# Side-chain edits in a minibinder against a Brevundimonas adhesin

The target was a surface-adhesin E family protein from Brevundimonas.

Target sequence: MNVWGLMMAGACLAAPAVAAAQEEVLTTEPPAAAGAASWRTLSRTSATIYLVDVGSIAEAEGVKSVRLARTTRNPPSGADREHTVEQYQFRCPANQWRVVRTEEFGADGATIDAWDEADSTWLDVPAETNMAYLKAVACGGDVPGGRAWPRLEDFLASDRS

Starting binder: MKRFRLSRFDRRQIASISKNASKYTEKEAREEAYQFSDYVYYRKLEAEDAAEVLRLIRILLSR

Predicted starting complex, target first:
């Protein structure tokens, strides 16, 4: 039984709600399929852009999982694809996070290394930090504003704005 | 407990931020330093990597 899908079907009977759900400013793209990537800018500093894959959010045994990418705000050329992707986990009620896997990608966008973070320690989520923003996405269902990118490579090839 | 290590991307960013630290406003420098303090304080970096991050933090905070 798909309670969410049933409510969506029922909500389609309510034209204003359906229209509102259809018509985010950026809804020229369809919603990502279940498990399909949907990268959105979470935050940025002067040097670094952080992106969250909303399509990667999953839960197992009370633990939420989500992917976070990092890339430079100042690439040396428009061809630079260097970035990392980390797999984060949250114990949402306990307000705890950890990283469990890291992947590194070179300037050509190819994987150069990947490893599991053995014995990764659970850490408290500090208020008003990138971890708190990531928690709001993974645990609270927040969706960062702006364009959704089905492929991270397309973001890396863009002007990264 | 296994120690966390810096990615190649992290090392590139540390070098770039360190090189350009004098160009940051005070607020920008504090934001960068804060992001990297989580590596040292919460992630139990290998000693060499922790020293690299601490050096960056010192550069950013002593501008």
């Amino acid at each position: 039984m798909n309670v969410w899908g049933l409510m969506m079907a029922g909500a389609c009977l309510a034209a204003p709600a359906v229209a509102a759900a259809q018509e985010e400013v950026l809804t020229t793209e369809p919603p990502a399929a279940a498990g399909a990537a949907s990268w959105r800018t979470l935050s940025r500093t002067s040097a670094t852009i952080y992106l969250v894959d909303v399509g990667s959010i999953a839960e197992a045994e009370g633990v939420k999982s989500v992917r976070l990418a990092r890339t430079t705000r100042n690439p040396p050329s428009g061809a630079d694809r260097e970035h990392t992707v980390e797999q984060y986990q949250f114990r949402c009620p306990a307000n705890q996070w950890r990283v469990v896997r890291t992947e590194e990608f070179g300037a050509d966008g190819a994987t150069i290394d990947a490893w599991d973070e053995a014995d990764s320690t659970w850490l408290d989520v500090p208020a008003e930090t990138n971890m708190a923003y990531l928690k709001a996405v993974a645990c609270g269902g927040d969706v960062p504003g702006g364009r959704a990118w089905p492929r991270l490579e397309d973001f890396l090839a863009s002007d990264r704005s | 407990m296994k120690r966390f290590r810096l990615s190649r991307f992290d090392r590139r960013q540390i070098a770039s931020i360190s090189k350009n630290a004098s160009k940051y406003t005070e607020k920008e420098a504090r934001e960068e330093a804060y992001q990297f303090s989580d590596y040292v304080y919460y992630r139990k970096l290998e000693a060499e990597d922790a020293a690299e991050v601490l050096r960056l933090i010192r550069i950013l905070l002593s501008r």

All structures here were computed, and every statement about binding rests on an assessment of those models rather than on measurement.

## Central contacts of the two helices

The first mutant, D10E with Y24I, showed a large predicted loss in affinity against the starting design, which remained the baseline, or best design so far. The binder's Asp10, in helix 1, had formed a salt bridge with target Arg70, while its loop residue Tyr24 had rested against target Ser46. The mutant could not be placed reliably. Glutamate keeps the charge but reaches further, which may have spoiled the bridge, although either edit could have been responsible.

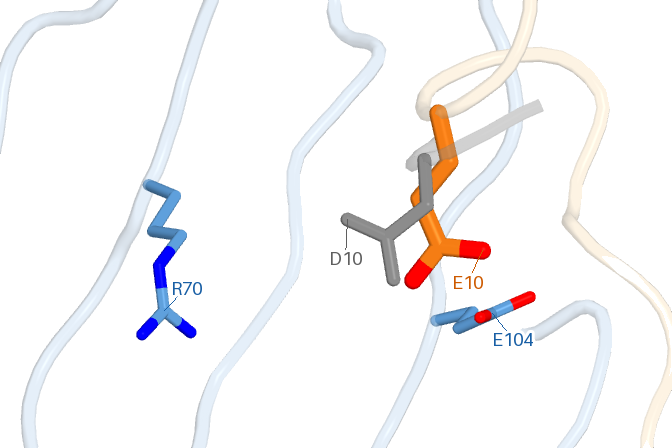
D10E near target Arg70 and Glu104, with the old side chain in gray, the new one in orange and target residues in blue. Here and below, any dashes link polar atoms that lie close in one sampled model; the text goes by what most predictions agree on, which may be fewer bonds.

With Q35G and R43K, the binder was expected to bind less avidly. In helix 2, Gln35 had hydrogen-bonded to target Asn130, whereas glycine only grazed target Tyr50. Lys43 kept the arginine's salt bridge to target Glu86 but lost its hydrogen bond to Tyr88, and the binder shifted. The lost bonds, or glycine's tendency to loosen a helix, may explain the decline.

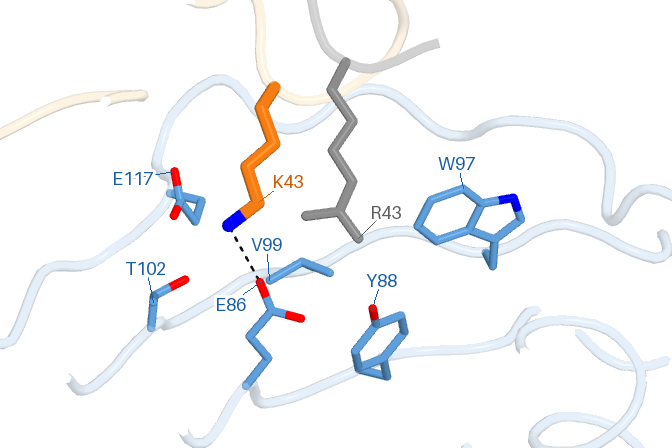
R43K among target Glu86, Tyr88, Trp97 and Val99.

In the F9I and Q13M mutant, the modelled association was far weaker than in the baseline. Both edits lay in helix 1, where Phe9 had nestled among target Thr48, Arg70, Thr71, Thr72 and Thr84, and Gln13 had hydrogen-bonded to target Thr48 and the Ala47 backbone. No dependable binding mode emerged once the flat ring and the polar amide were removed together.

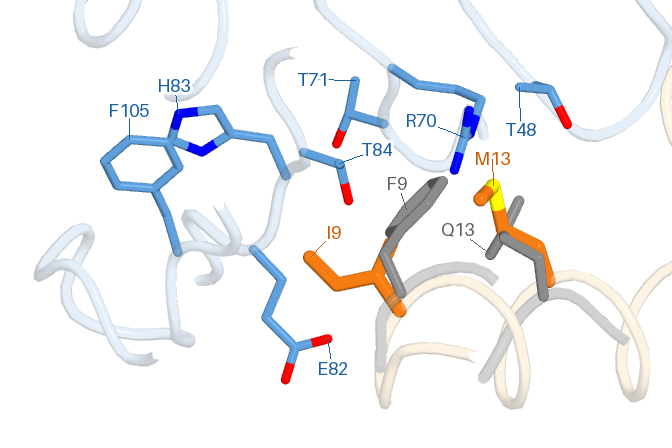
F9I and Q13M near target Thr48, Arg70, Thr71 and Thr84.

Predicted affinity following F9W turned out lower. Tryptophan still met target Arg70, Thr71 and Thr84 and reached Glu82 and His83, but left Thr48 and Thr72. The binder's Gln13 also lost touch with Thr72, suggesting that the larger ring fitted this site less well.

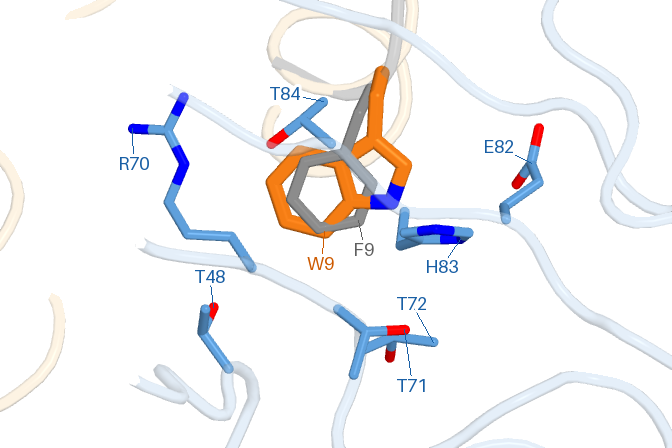
F9W among target Thr48, Arg70, Thr72, Glu82 and Thr84.

Pairing F9H with E32R was computed to be highly unfavorable. Histidine put a smaller, more polar ring in the Phe9 site. Arginine reversed the charge of Glu32, in helix 2, which had hydrogen-bonded to target Thr45 and the backbone of Ser46 and Ala47. The resulting complex was too uncertain to apportion blame.

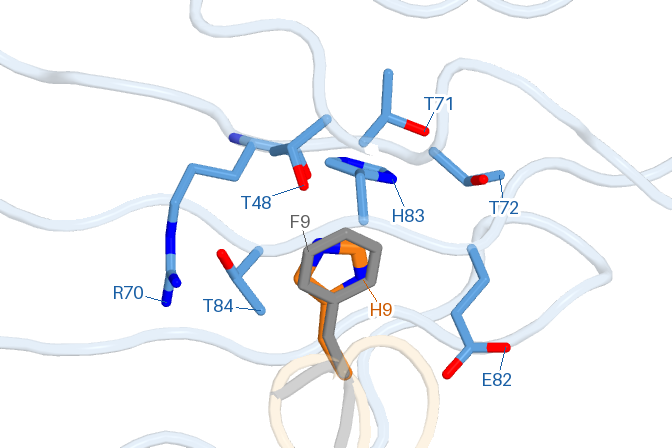
F9H, laid onto the earlier design's pose, near target Thr48, Arg70 and Thr72.

The S7N and D10Q mutant suffered a large predicted loss in affinity, with no trustworthy placement. Ser7, in the binder's N-terminal loop, had lain against target Glu104. Neutral Gln10 could not reproduce the salt bridge to target Arg70, a plausible cause, though Asn7 may have contributed.

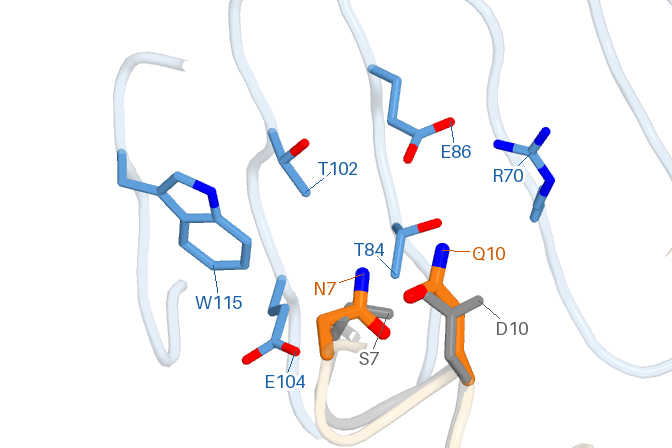
S7N and D10Q near target Arg70, Glu104 and Trp115.

With E32Q alone, the binder was expected to bind far less avidly, and its position became uncertain. Glutamine nearly matches glutamate in size, but replaces a charged oxygen with a hydrogen-bond donor. The hydroxyl and backbone groups of the target's Thr45–Ala47 loop therefore appeared to need a carboxylate partner.

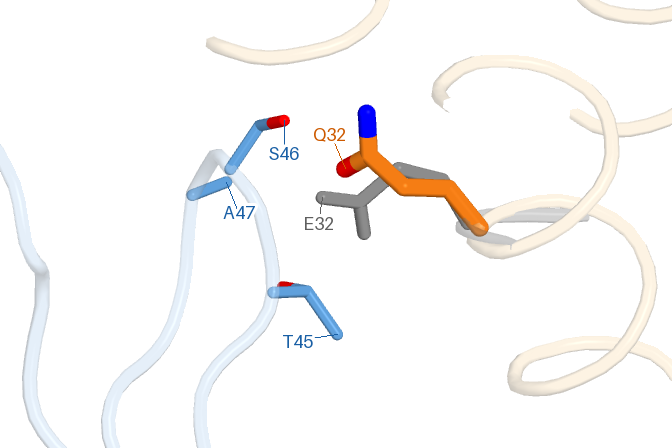
E32Q, laid onto the earlier design's pose, beside target Thr45, Ser46 and Ala47.

In the R8Q and Q13R mutant, the modelled association was much weaker, again without a reliable geometry. Arg8, in helix 1, had leaned on target Ile112 and bonded to Glu104 through a backbone hydrogen bond, which need not depend on its side chain. Arg13 may have been too long, or poorly suited to a site near target Arg70, but the edits were not separated.

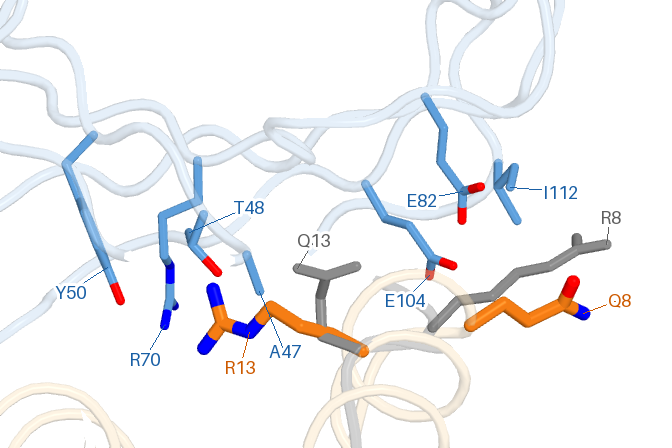
R8Q and Q13R near target Thr48, Arg70, Glu104 and Ile112.

## The N-terminal loop and outer helix 2

Predicted affinity following F4R and S7T turned out higher, and this mutant became the baseline. Phe4 had simply rested against target Glu117, whereas Arg4 formed salt bridges with Glu86 and Glu117 and touched Val99. Thr7, with its extra methyl group, kept the contact with target Glu104 and added Thr84 and Trp115. Charge pairing and closer packing could both have helped.

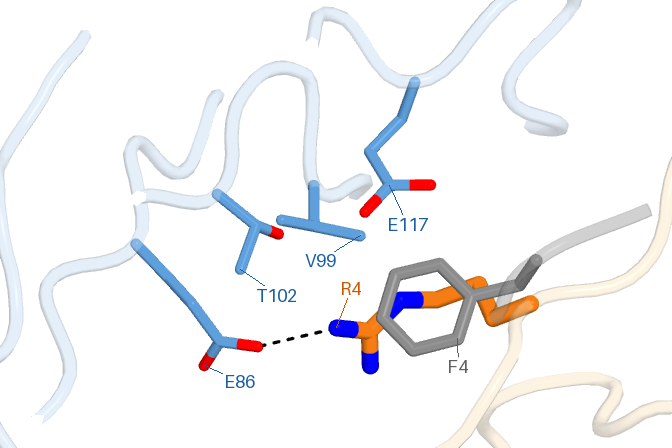
F4R among target Glu86, Val99, Thr102 and Glu117.

Y42H had essentially no computed effect and was not retained. This helix 2 residue exchanged a contact with target Pro126 for one with Trp97, apparently an even trade.

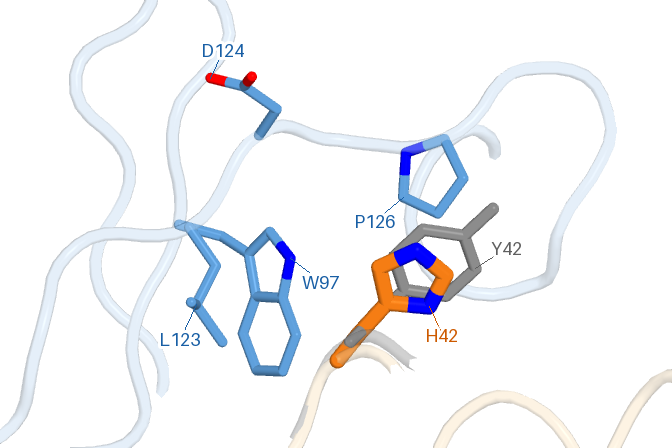
Y42H near target Trp97, Leu123 and Pro126.

The Y34K and Y41A mutant showed a predicted gain in affinity and became the baseline. Neither helix 2 tyrosine had held a lasting target contact in the preceding design. Lys34 hydrogen-bonded to the backbone of target Glu128, while Ala41 remained unengaged. The binder's Glu32 gained a bond to target Ser46, but its Gln35 and Tyr39 lost theirs to Asn130 and Arg70. These mixed changes did not clearly explain the gain.

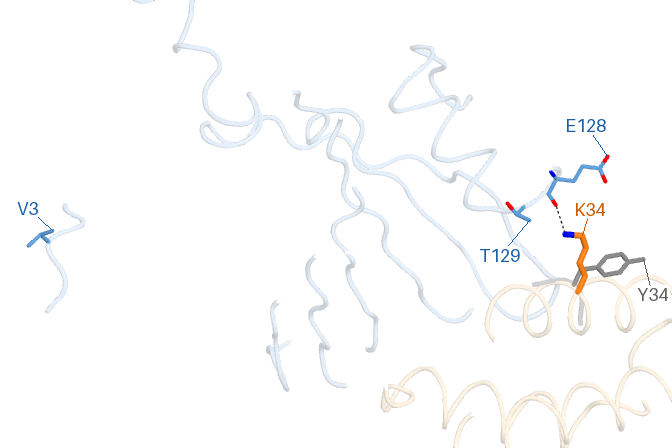
Y34K near target Glu128 and Thr129.

## Contacts around target Ala47 and Arg70

With D10G and I17L, the binder was expected to bind much less avidly. Gly10 gave up the salt bridge to target Arg70, while Leu17, further along helix 1, still touched target Ala47 as isoleucine had. The missing bridge was an obvious suspect, but leucine's different branching could also have mattered.

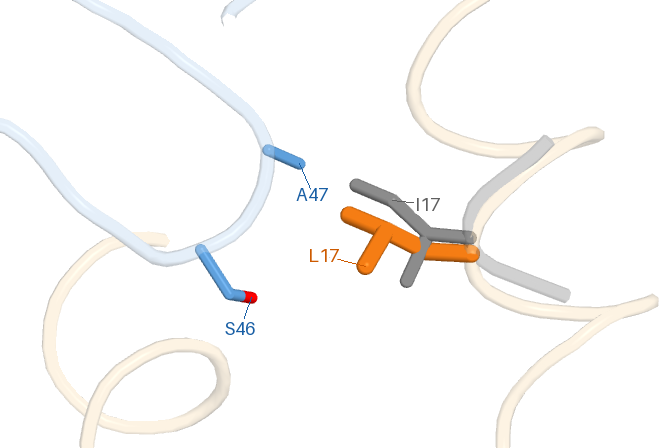
I17L beside target Ser46 and Ala47.

In the Q13E mutant, the modelled association was about as strong as in the baseline, which was kept. Glutamate preserved the hydrogen bonds to target Thr48 and Thr72 and touched Ala47, though without bonding to its backbone. The threonine hydroxyls seemed content with either an amide or a carboxylate.

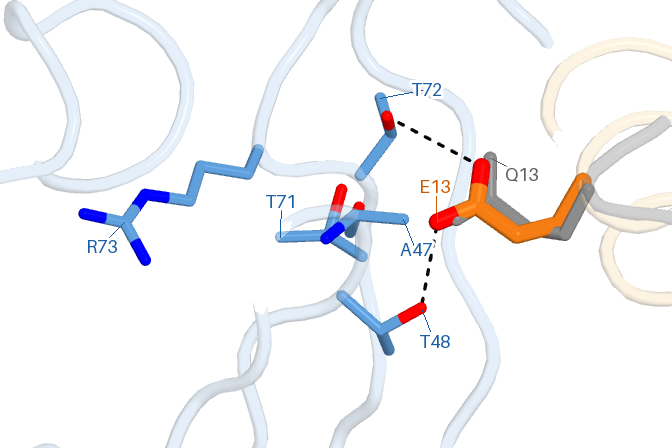
Q13E among target Ala47, Thr48 and Thr72.

Predicted affinity following Q35E was nearly unchanged, and the edit was not adopted. Glutamate kept the glutamine's hydrogen bond to target Tyr50, added one to Asn130 and left Thr45. Unlike position 32, this site appeared indifferent to the charge.

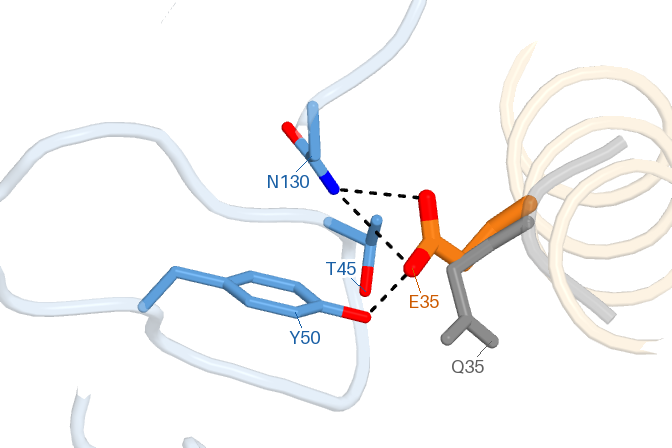
Q35E among target Thr45, Tyr50 and Asn130.

I17F was computed to be strongly unfavorable. Phenylalanine still touched target Ala47, but the binder's Gln13 lost its packing against Thr72, and its Lys34 and Gln35 lost hydrogen bonds to Glu128 and Tyr50. Despite some new contacts elsewhere, the ring seemed to fit poorly against the target loop, unsettling both helices.

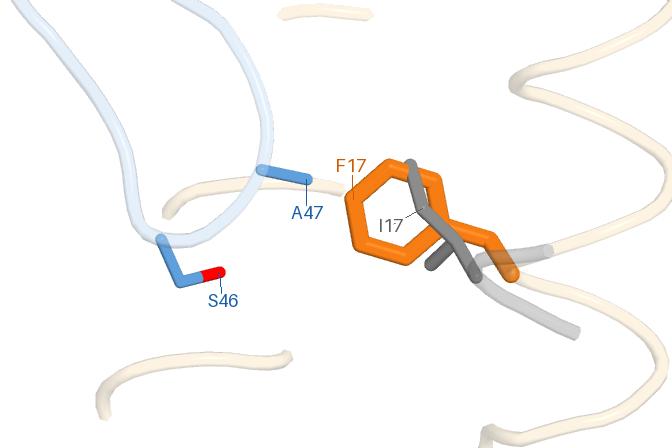
I17F beside target Ser46 and Ala47.

The Y39I mutant showed a predicted gain in affinity and became the baseline. Both side chains at this helix 2 position merely brushed target Arg70, but the binder settled differently. Its Lys2 now formed a salt bridge with target Asp119, and its Arg3 paired with Asp113 and lay against Trp115. Its Arg4 moved from Glu86 and Glu117 to Asp119, and its Phe9 left Thr48. The benefit was probably indirect, with the smaller residue permitting this rearrangement.

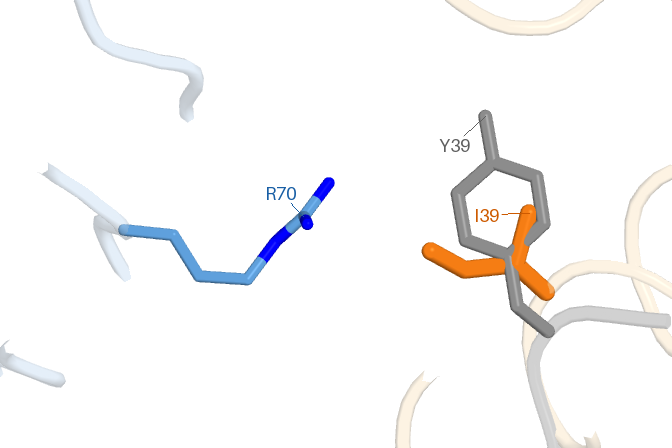
Y39I near target Arg70, with the old binder laid onto the new pose.

## The basic N-terminus and its acidic partners

With R3K and Q13F, the binder was expected to bind far less avidly. Lys3 held neither of the arginine's partners, target Asp113 and Trp115, and the binder's Lys2 and Arg4 lost their bridges to Asp119. Phe13 touched target Thr48 and Thr72 but could not replace the glutamine's hydrogen bonds. Either edit could have caused the decline.

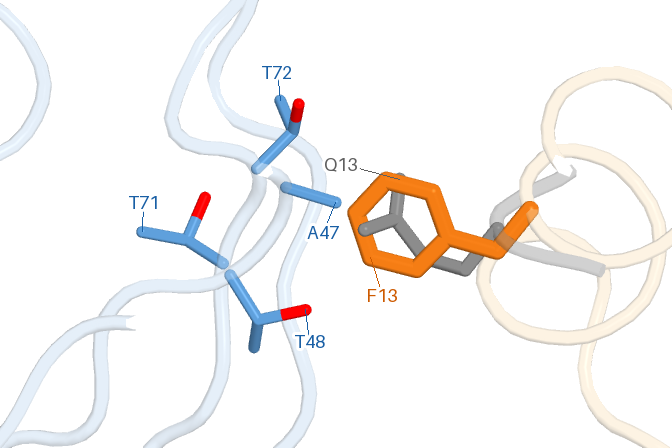
Q13F among target Ala47, Thr48 and Thr72.

In the R4Q mutant, the modelled association was far weaker than in the baseline. Glutamine lost the salt bridge to target Asp119 and only skimmed Val99 and Glu117. The binder shifted, and its Lys2 and Arg3 lost their bridges too, suggesting that the charge at position 4 helped secure the whole loop.

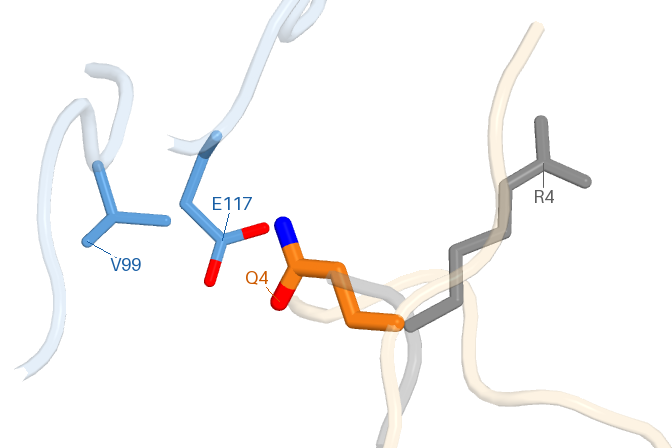
R4Q near target Val99 and Glu117, with the old binder laid onto the new pose.

Predicted affinity following K2D and R43K turned out much lower. Asp2 no longer engaged target Asp119, which it would tend to repel. Lys43 paired with target Glu86 in place of the arginine's Glu117, left Trp115 and stayed near the like-charged Arg70. The binder moved, its Arg3 and Arg4 leaving Asp113 and Asp119, though the edits' separate contributions were unresolved.

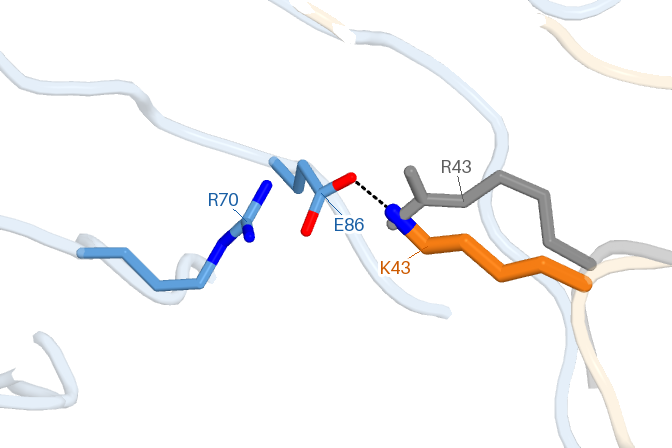
R43K near target Arg70 and Glu86, with the old binder laid onto the new pose.

## What the target asks of a binder

The best design carried F4R, S7T, Y34K, Y39I and Y41A. Its interface was modelled with confidence, and it was predicted to bind far better than the starting design.

Final binder: MKRRRLTRFDRRQIASISKNASKYTEKEAREEAKQFSDIVAYRKLEAEDAAEVLRLIRILLSR

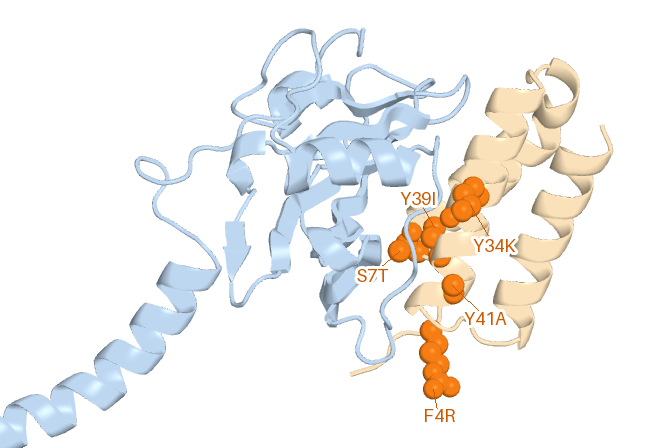
The whole final complex, with the target in pale blue, the binder in pale orange and side chains differing from the start as orange spheres.

The predictions favored a positively charged N-terminal loop, with Lys2, Arg3 and especially Arg4 facing target Asp113 and Asp119, followed by Thr7 against target Thr84, Glu104 and Trp115. In helix 1 they favored Phe9 against the target's Arg70–Thr72 strand, Asp10 opposite Arg70, glutamine or glutamate at position 13 for the target threonines, and Ile17 beside Ala47. In helix 2 they favored a carboxylate at position 32 for target Thr45 and its neighbors, isoleucine over tyrosine at 39, and probably arginine at 43. Binder positions 35 and 42 tolerated similar polar and aromatic residues, respectively.

The clearest things to avoid, each tested alone, were neutralizing the binder's Arg4 or Glu32 and enlarging its Phe9 or Ile17. Every replacement of Asp10 also fared very poorly in the models, although always alongside another edit.